Scientist: The target is the antitoxin Xre/MbcA/ParS-like toxin-binding domain-containing protein from Rhodobacterales.

Target sequence: MDDAERKIDEMTAELRARFENEFGDPAEMLAQPSLQPVLEALDPDYSELQKAAWLVAPCEDLDDEMPLRAVQKGEIDRVVLAAQQTRDITIG

Starting nanobody, numbered sequentially along the chain: QVQLVESGGGLVQAEGSLRLSCLVSGDYLLVAIMGWYRQAPGKQREFVARIHPAGRTKYADSVRGRFTISKDNSKKTLYLQMGSLQPEDTAVYYCRLSYMEAYWGQGTQVTVSS

Backbone model:
């Protein structure tokens, strides 16, 4: 493992701690059954933290609503469509 | 805490090119959705391009094929390469970072003369 990989791990750890302070454990968030269709639609290259961070950030495809909040309202299909946009590099 | 500093704007003739840069504090490029937006005088701010943490991109129809968003994690910098510029591209360009919240840079002016 070179120094660059070590730095990325350290940087990710700091960002995870900030997430956990605000929202709790990302793994526990992502284990929620209601989120599974959304997680399957997200870019498969996203890490656990990247998936959790996407769920709590304002999402342009959802009119700046937080995807997690939209799921809690029962708007699963709408959020799945937004998550699919993370995978498509050919749409502008 | 989060700082975004745009640069690279300026005056350019139609059909010209510019590269915008956005220096991103800390290590946010690894986990954030990064984007470029623009606002012309008297108009609403509009989406230009977005790059997701894993590198996938999306473009507004008006810039597809002419603009390229990219990033360099080692330099903590987001880029927008703008080609085939037209007067309609004249605007203030803003860097946006989305990680738990949205953060905006101060903007850099791009002016395209006919």
């Amino acid at each position: 493992m070179d120094d660059a990989e070590r730095k990325i791990d350290e940087m990710t750890a700091e960002l995870r701690a900030r997430f956990e302070n605000e929202f709790g454990d990302p793994a526990e968030m992502l284990a929620q059954p209601s989120l599974q269709p959304v997680l399957e639609a997200l870019d498969p290259d996203y890490s656990e933290l990247q998936k959790a961070a996407w769920l709590v950030a304002p999402c342009e495809d959802l009119d700046d609503e937080m995807p997690l909040r939209a799921v809690q309202k029962g708007e699963i299909d709408r959020v799945v469509l937004a998550a699919q946009q993370t995978r498509d590099i050919t749409i502008g | 805490q989060v700082q975004l500093v745009e640069s690279g704007g300026g005056l350019v003739q139609a059909e010209g090119s510019l590269r915008l840069s956005c220096l991103v504090s800390g290590d946010y490029l690894l986990v954030a959705i990064m984007g470029w937006y623009r606002q012309a005088p008297g108009k609403q701010r509009e989406f230009v391009a977005r790059i997701h943490p894993a590198g996938r991109t999306k473009y507004a129809d008006s810039v597809r094929g002419r603009f390229t968003i990219s990033k360099d994690n080692s330099k903590k910098t987001l880029y927008l390469q703008m080609g085939s510029l037209q007067p309609e591209d004249t605007a203030v360009y803003y860097c946006r970072l989305s990680y738990m919240e949205a953060y905006w840079g101060q903007g850099t002016q791009v002016t395209v003369s006919s």

Colleague: The structures and binding effects are all computed rather than measured, so they may be mistaken.

Scientist: What happens with V to D at position 31 in the binder's CDR1, together with T to V at position 57 in CDR2?

Colleague: The predicted effect is negative. The pair puts a charge in place of a hydrophobic side chain and removes a hydroxyl. Neither the start nor the variant settles into a reliable pose, so contacts cannot explain the result.

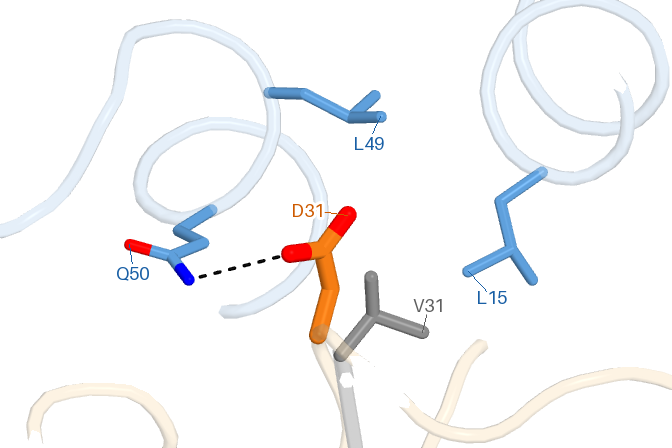
V to D at position 31 is shown near target L15, L49 and Q50, with the old side chain gray, the new one orange and target residues blue. The close-ups each come from a single predicted structure, whose polar contacts are dashed; the text counts only contacts that most of the models share.

Scientist: And Y to T at position 28 in CDR1, with Y to L at position 99 in CDR3?

Colleague: This also has a negative predicted effect. Two aromatic rings give way to smaller side chains, but the placement on the target remains too uncertain to say why that hurts.

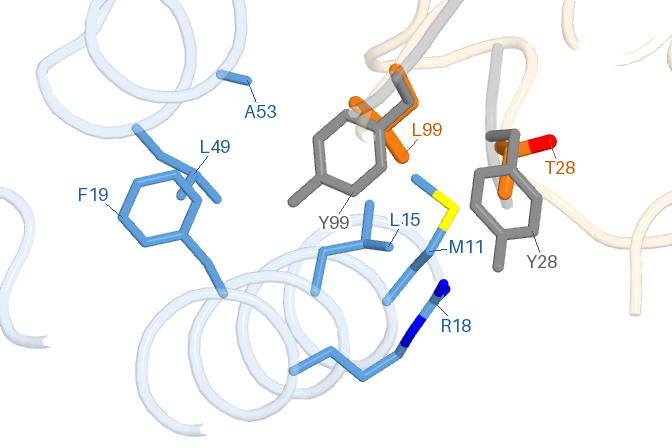
Y to T at position 28 and Y to L at position 99 appear with target M11, L15, R18, F19, L49 and A53.

Scientist: What about R to S at position 56 and T to G at position 57, both in CDR2?

Colleague: The prediction is negative, and the starting design stays the current lead. The loop gives up a positive charge and probably becomes more flexible, though there is still no dependable pose to interpret.

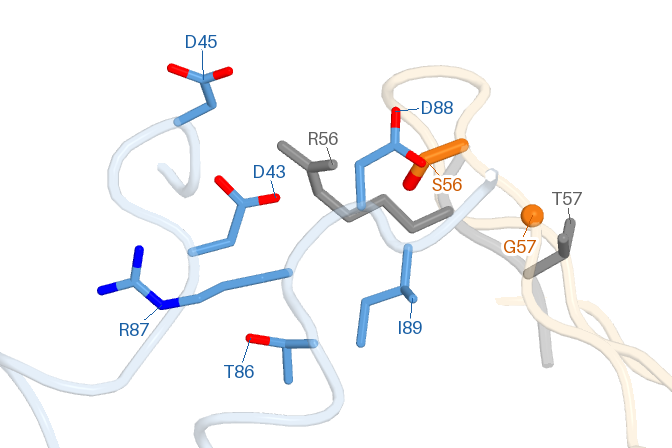
R to S at position 56 and T to G at position 57 appear with target D43, D45 and T86 through I89.

Scientist: Suppose we take Y to V at position 28 and Y to F at position 99.

Colleague: The predicted effect is strongly positive, and this becomes the current lead. A well-defined pose emerges, with binder V28 grazing target L15 and R18, and binder F99 resting against target A53. Both replacements remove a hydroxyl, which may suit this largely hydrophobic helical surface. Since threonine and leucine fared poorly here, merely removing the tyrosines is not enough, but neither replacement can be credited alone.

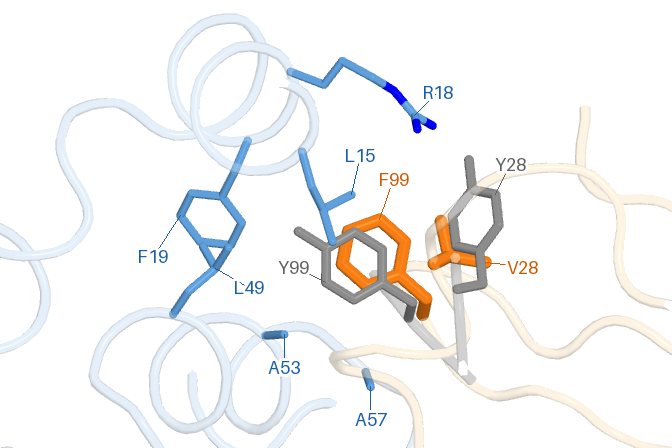
Y to V at position 28 and Y to F at position 99 appear with target L15, R18, F19, L49, A53 and A57.

Scientist: How does S to R at position 98 in CDR3 fare?

Colleague: It has a large negative predicted effect. The binder's serine lightly touches target A57 and P58, and with arginine the complex no longer has a reliable pose. A long, charged side chain probably lacks room beside that loop, even with the target's acidic E60 nearby.

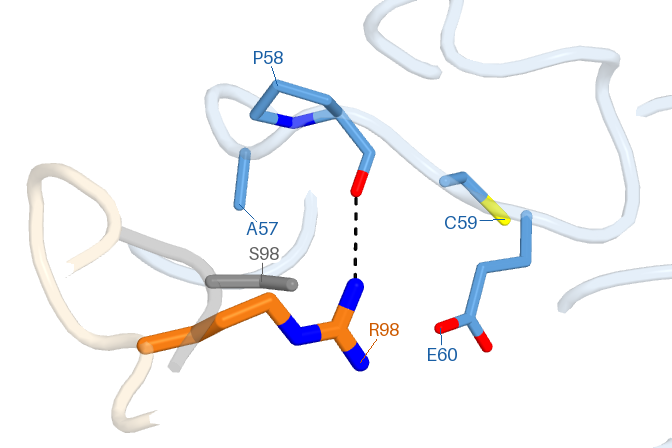
S to R at position 98 is shown with target A57, P58, C59 and E60.

Scientist: What does H to N at position 52 in CDR2 do?

Colleague: Its predicted effect is positive, so the asparagine joins the current lead. The histidine hydrogen-bonds to target Y46 and packs against Y46 and T86. Asparagine keeps the packing on Y46 but hydrogen-bonds to target D43 and the backbone of T86. Its compact amide seems better placed to bridge these two parts of the target.

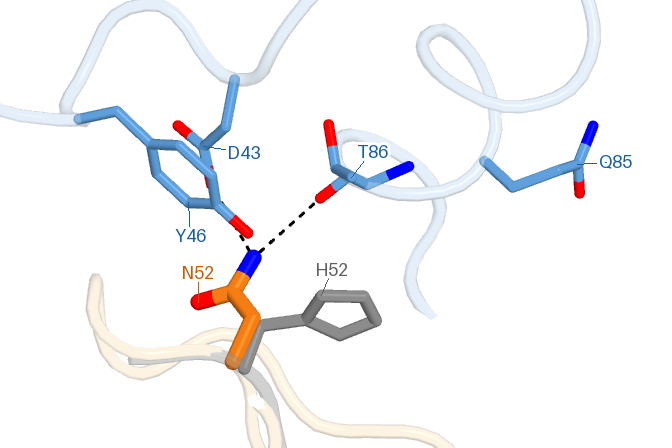
H to N at position 52 is shown with target D43, Y46, Q85 and T86.

Scientist: Then N to S at position 52, with E to G at position 101 in CDR3?

Colleague: Here the predicted effect is sharply negative. Binder N52 has those bonds to target D43 and T86, while E101 only brushes target P58, and the variant has no trustworthy pose. Serine may be too short to make the bridge, or glycine may loosen CDR3. The pair cannot separate those explanations.

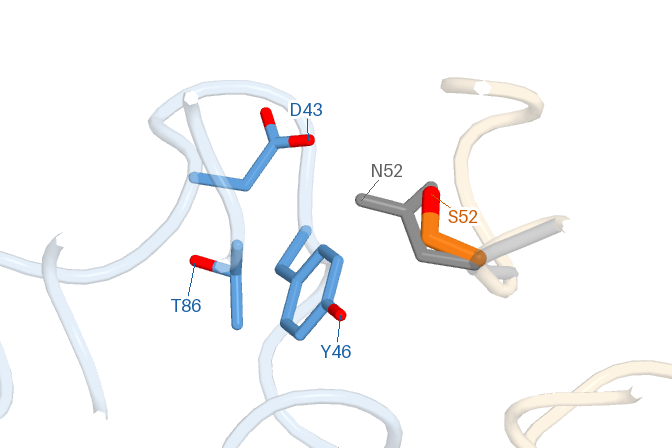
N to S at position 52, laid onto the earlier design's pose, is shown with target D43, Y46 and T86.

Scientist: What comes of L to F at position 30 in CDR1, plus T to S at position 57?

Colleague: A strongly negative predicted effect. The binder's leucine lies against target I8, M11 and T12. Phenylalanine trades I8 for L15, keeping the backbone hydrogen bond to target Q50, while serine loses threonine's faint contact with target T90.

Elsewhere, binder D27 comes off target L15, and binder M100 loses its backbone hydrogen bond with target V56. New contacts from binder K58 to target Q85 and binder F99 to target L15 apparently do not compensate. The ring may shift how the loops sit, though the serine could contribute.

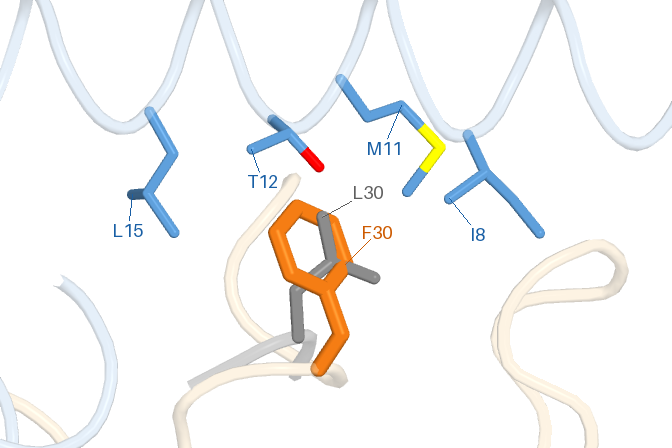
L to F at position 30 is shown with target I8, M11, T12 and L15.

Scientist: And A to Y at position 54 in CDR2?

Colleague: The predicted effect is negative by a wide margin. The binder's alanine nestles against target D45 and Y46, whereas the tyrosine variant has no dependable placement. A spot that fits a methyl group probably cannot take a whole ring.

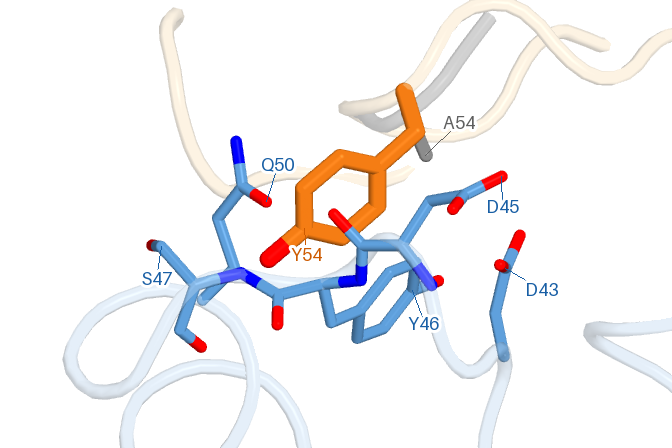
A to Y at position 54, laid onto the earlier design's pose, is shown with target D43, D45, Y46, S47 and Q50.

Scientist: What about I to M at position 33 in CDR1, with S to A at position 98?

Colleague: That pair is positive in the prediction, and both replacements carry forward. Binder residue 33 stays only lightly engaged, moving from target Y46 and W54 to Y46 and T86. Binder A98 packs against target P58, which serine only skims. A small nonpolar group plausibly suits the proline ring, consistent with arginine's poor showing, although the methionine may share the credit.

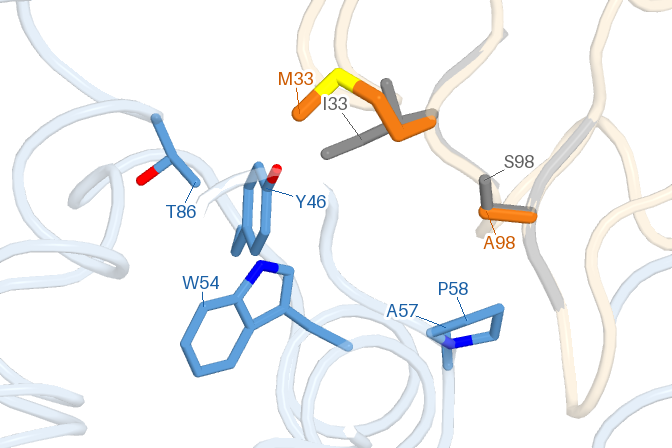
I to M at position 33 and S to A at position 98 appear with target Y46, W54, A57, P58 and T86.

Scientist: How about F to Y at position 99 and A to F at position 102, both in CDR3?

Colleague: The predicted effect is positive, making this the current lead. Binder A102 hardly reaches target P58, but phenylalanine lies against both P58 and D64. The restored Y99 keeps target A53 and gives up F19. Binder R64 gains packing on target T90, while binder Y37 loses its packing on target E60 and binder R96 its salt bridge with target D64.

Covering the proline with a ring is a plausible source of the gain, though it is not isolated. Evidently the pose can hold without phenylalanine at position 99.

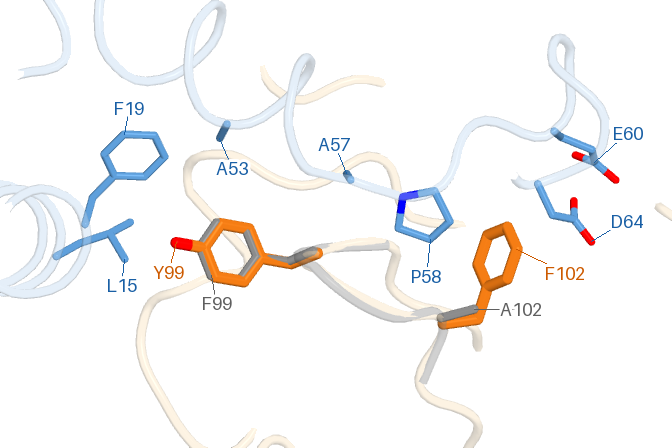
F to Y at position 99 and A to F at position 102 appear with target L15, F19, A53, A57, P58, E60 and D64.

Scientist: What happens with L to Y at position 29 in CDR1 and A to N at position 54?

Colleague: The predicted effect is heavily negative. Locally the contacts grow: binder Y29 packs against target M11, which leucine just grazes, and binder N54 keeps target D45 and Y46 while adding a hydrogen bond to the D45 backbone. Binder Y37 also regains packing on target E60. However, the binder's framework residue S74 loses its hold on target A4, K7 and I8. Either larger side chain might tilt the nanobody away from that helix.

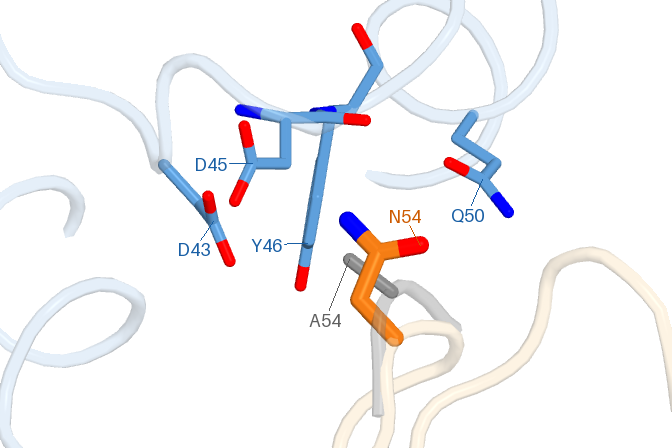
A to N at position 54 is shown with target D43, D45, Y46 and Q50.

Scientist: And L to I at position 29, with R to D at position 50 in CDR2?

Colleague: The predicted effect is about neutral, and the current lead stays. Isoleucine brushes target M11 just as leucine does. Reversing the charge at binder position 50 removes a salt bridge with target D61. Binder Y37 also loses a hydrogen bond to target E60, and binder R64 its packing on target T90. These contacts seem dispensable, perhaps because water competes well for the polar partners.

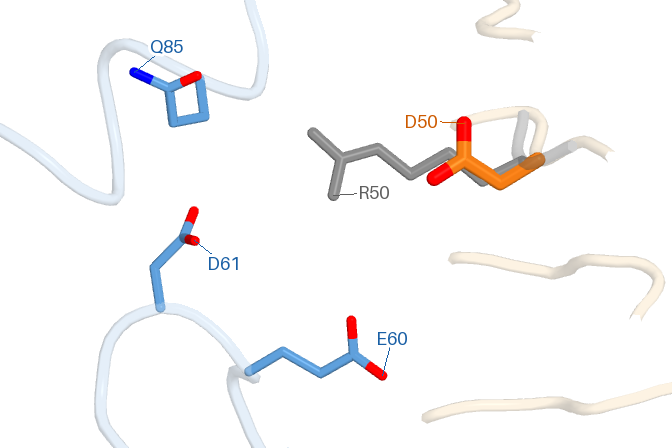
R to D at position 50 is shown with target E60, D61 and Q85.

Scientist: What does Y to I at position 59 in CDR2 give?

Colleague: Essentially no predicted change, and it is not carried forward. The binder's tyrosine rests on G92, the last residue of the target sequence, while isoleucine makes no lasting contact. A chain end is often mobile, so covering it may be worth little.

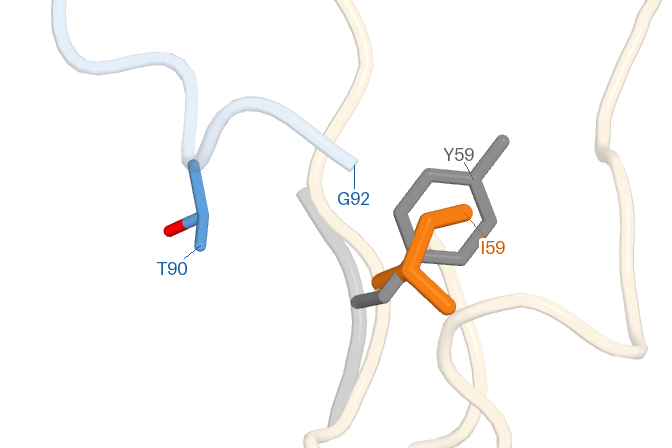
Y to I at position 59 is shown with target T90 and G92.

Scientist: What about D to L at position 27 and V to H at position 31, both in CDR1?

Colleague: Together they have a large negative predicted effect. Binder D27 packs against target M11 and L15 and forms a salt bridge with R18, despite the like charge of E14 nearby. Leucine packs against M11 and E14, removing that repulsion but losing the bridge and L15. Binder V31 fits among target L15, L49, Q50 and A53, and histidine loses A53. Either the missing charge pair or a bulkier, polar ring in a hydrophobic patch could be responsible.

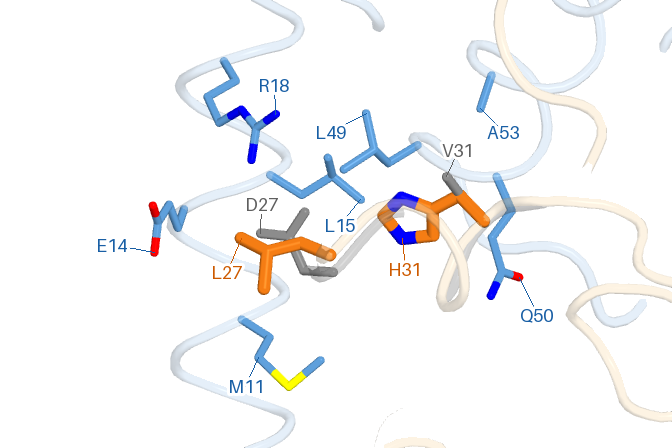
D to L at position 27 and V to H at position 31 appear with target M11, E14, L15, R18, L49, Q50 and A53.

Scientist: And L to R at position 29, with R to Y at position 56?

Colleague: The prediction is strongly negative. Binder residue 29 still only skims target M11. Binder R56 forms salt bridges with target D43 and D45 and packs against D43, R87 and I89, whereas tyrosine lies along T86, R87 and D88 without either bridge.

Binder L30, R64 and S74 also lose packing on target T12, T90 and A4, respectively, while binder Y37 and K58 gain contacts with target E60 and Q85. Leaving the two aspartates without their positive partner is the likeliest cost, though R29 may add to it.

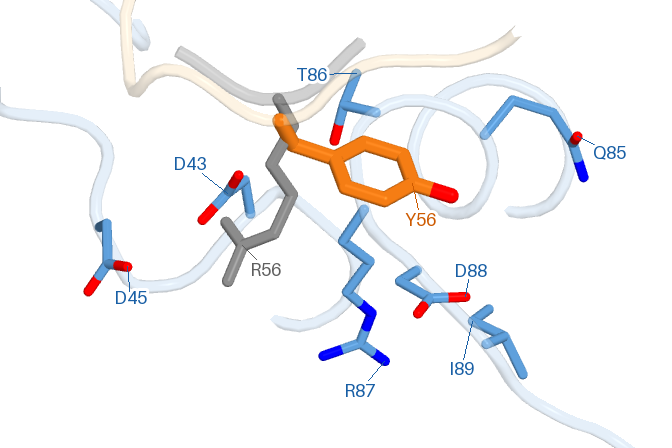
R to Y at position 56 is shown with target D43, D45 and Q85 through I89.

Scientist: Which design comes out best overall?

Colleague: The one carrying V28, M33, N52, A98 and F102, with position 99 back at its original tyrosine. It is predicted to bind far better than the start and has a well-defined modelled interface.

Its sequence is: QVQLVESGGGLVQAEGSLRLSCLVSGDVLLVAMMGWYRQAPGKQREFVARINPAGRTKYADSVRGRFTISKDNSKKTLYLQMGSLQPEDTAVYYCRLAYMEFYWGQGTQVTVSS

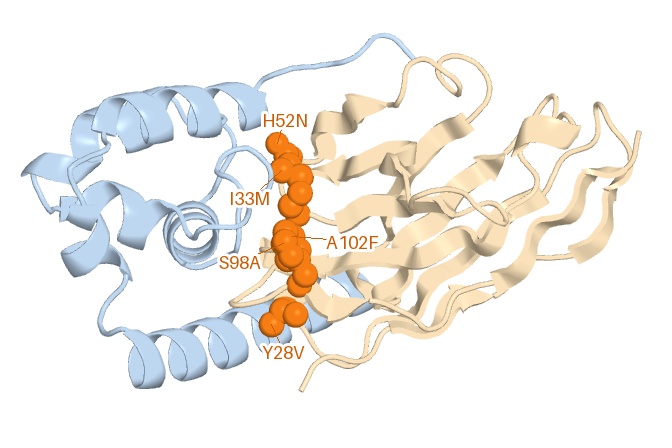
The whole final complex shows the target in pale blue and the binder in pale orange, with side chains that differ from the start as orange spheres.

Scientist: So what does this target want from a binder?

Colleague: The predictions favor compact hydrophobic side chains against its helices, with binder L30 on target M11 and T12, and binder V31 among target L15, L49 and A53. Beside them, binder D27 pairs with target R18, and framework S74 holds the start of the first helix.

At the target's acidic D43 and D45, they favor an amide at binder position 52, a small residue at 54 and a positive charge at 56. In CDR3, they favor a small nonpolar residue at 98 and a ring at 102 against target P58, an aromatic at 99 on target A53, and the backbone bond from M100 to target V56. Binder positions 50 and 59 appear tolerant.

The clearest thing to avoid is bulk at binder positions 54 and 98. On the weaker evidence of paired replacements, the predictions also disfavor rings at 30 and 31, removing the charges at 27 and 56, and gaining a local contact at the expense of the wider fit.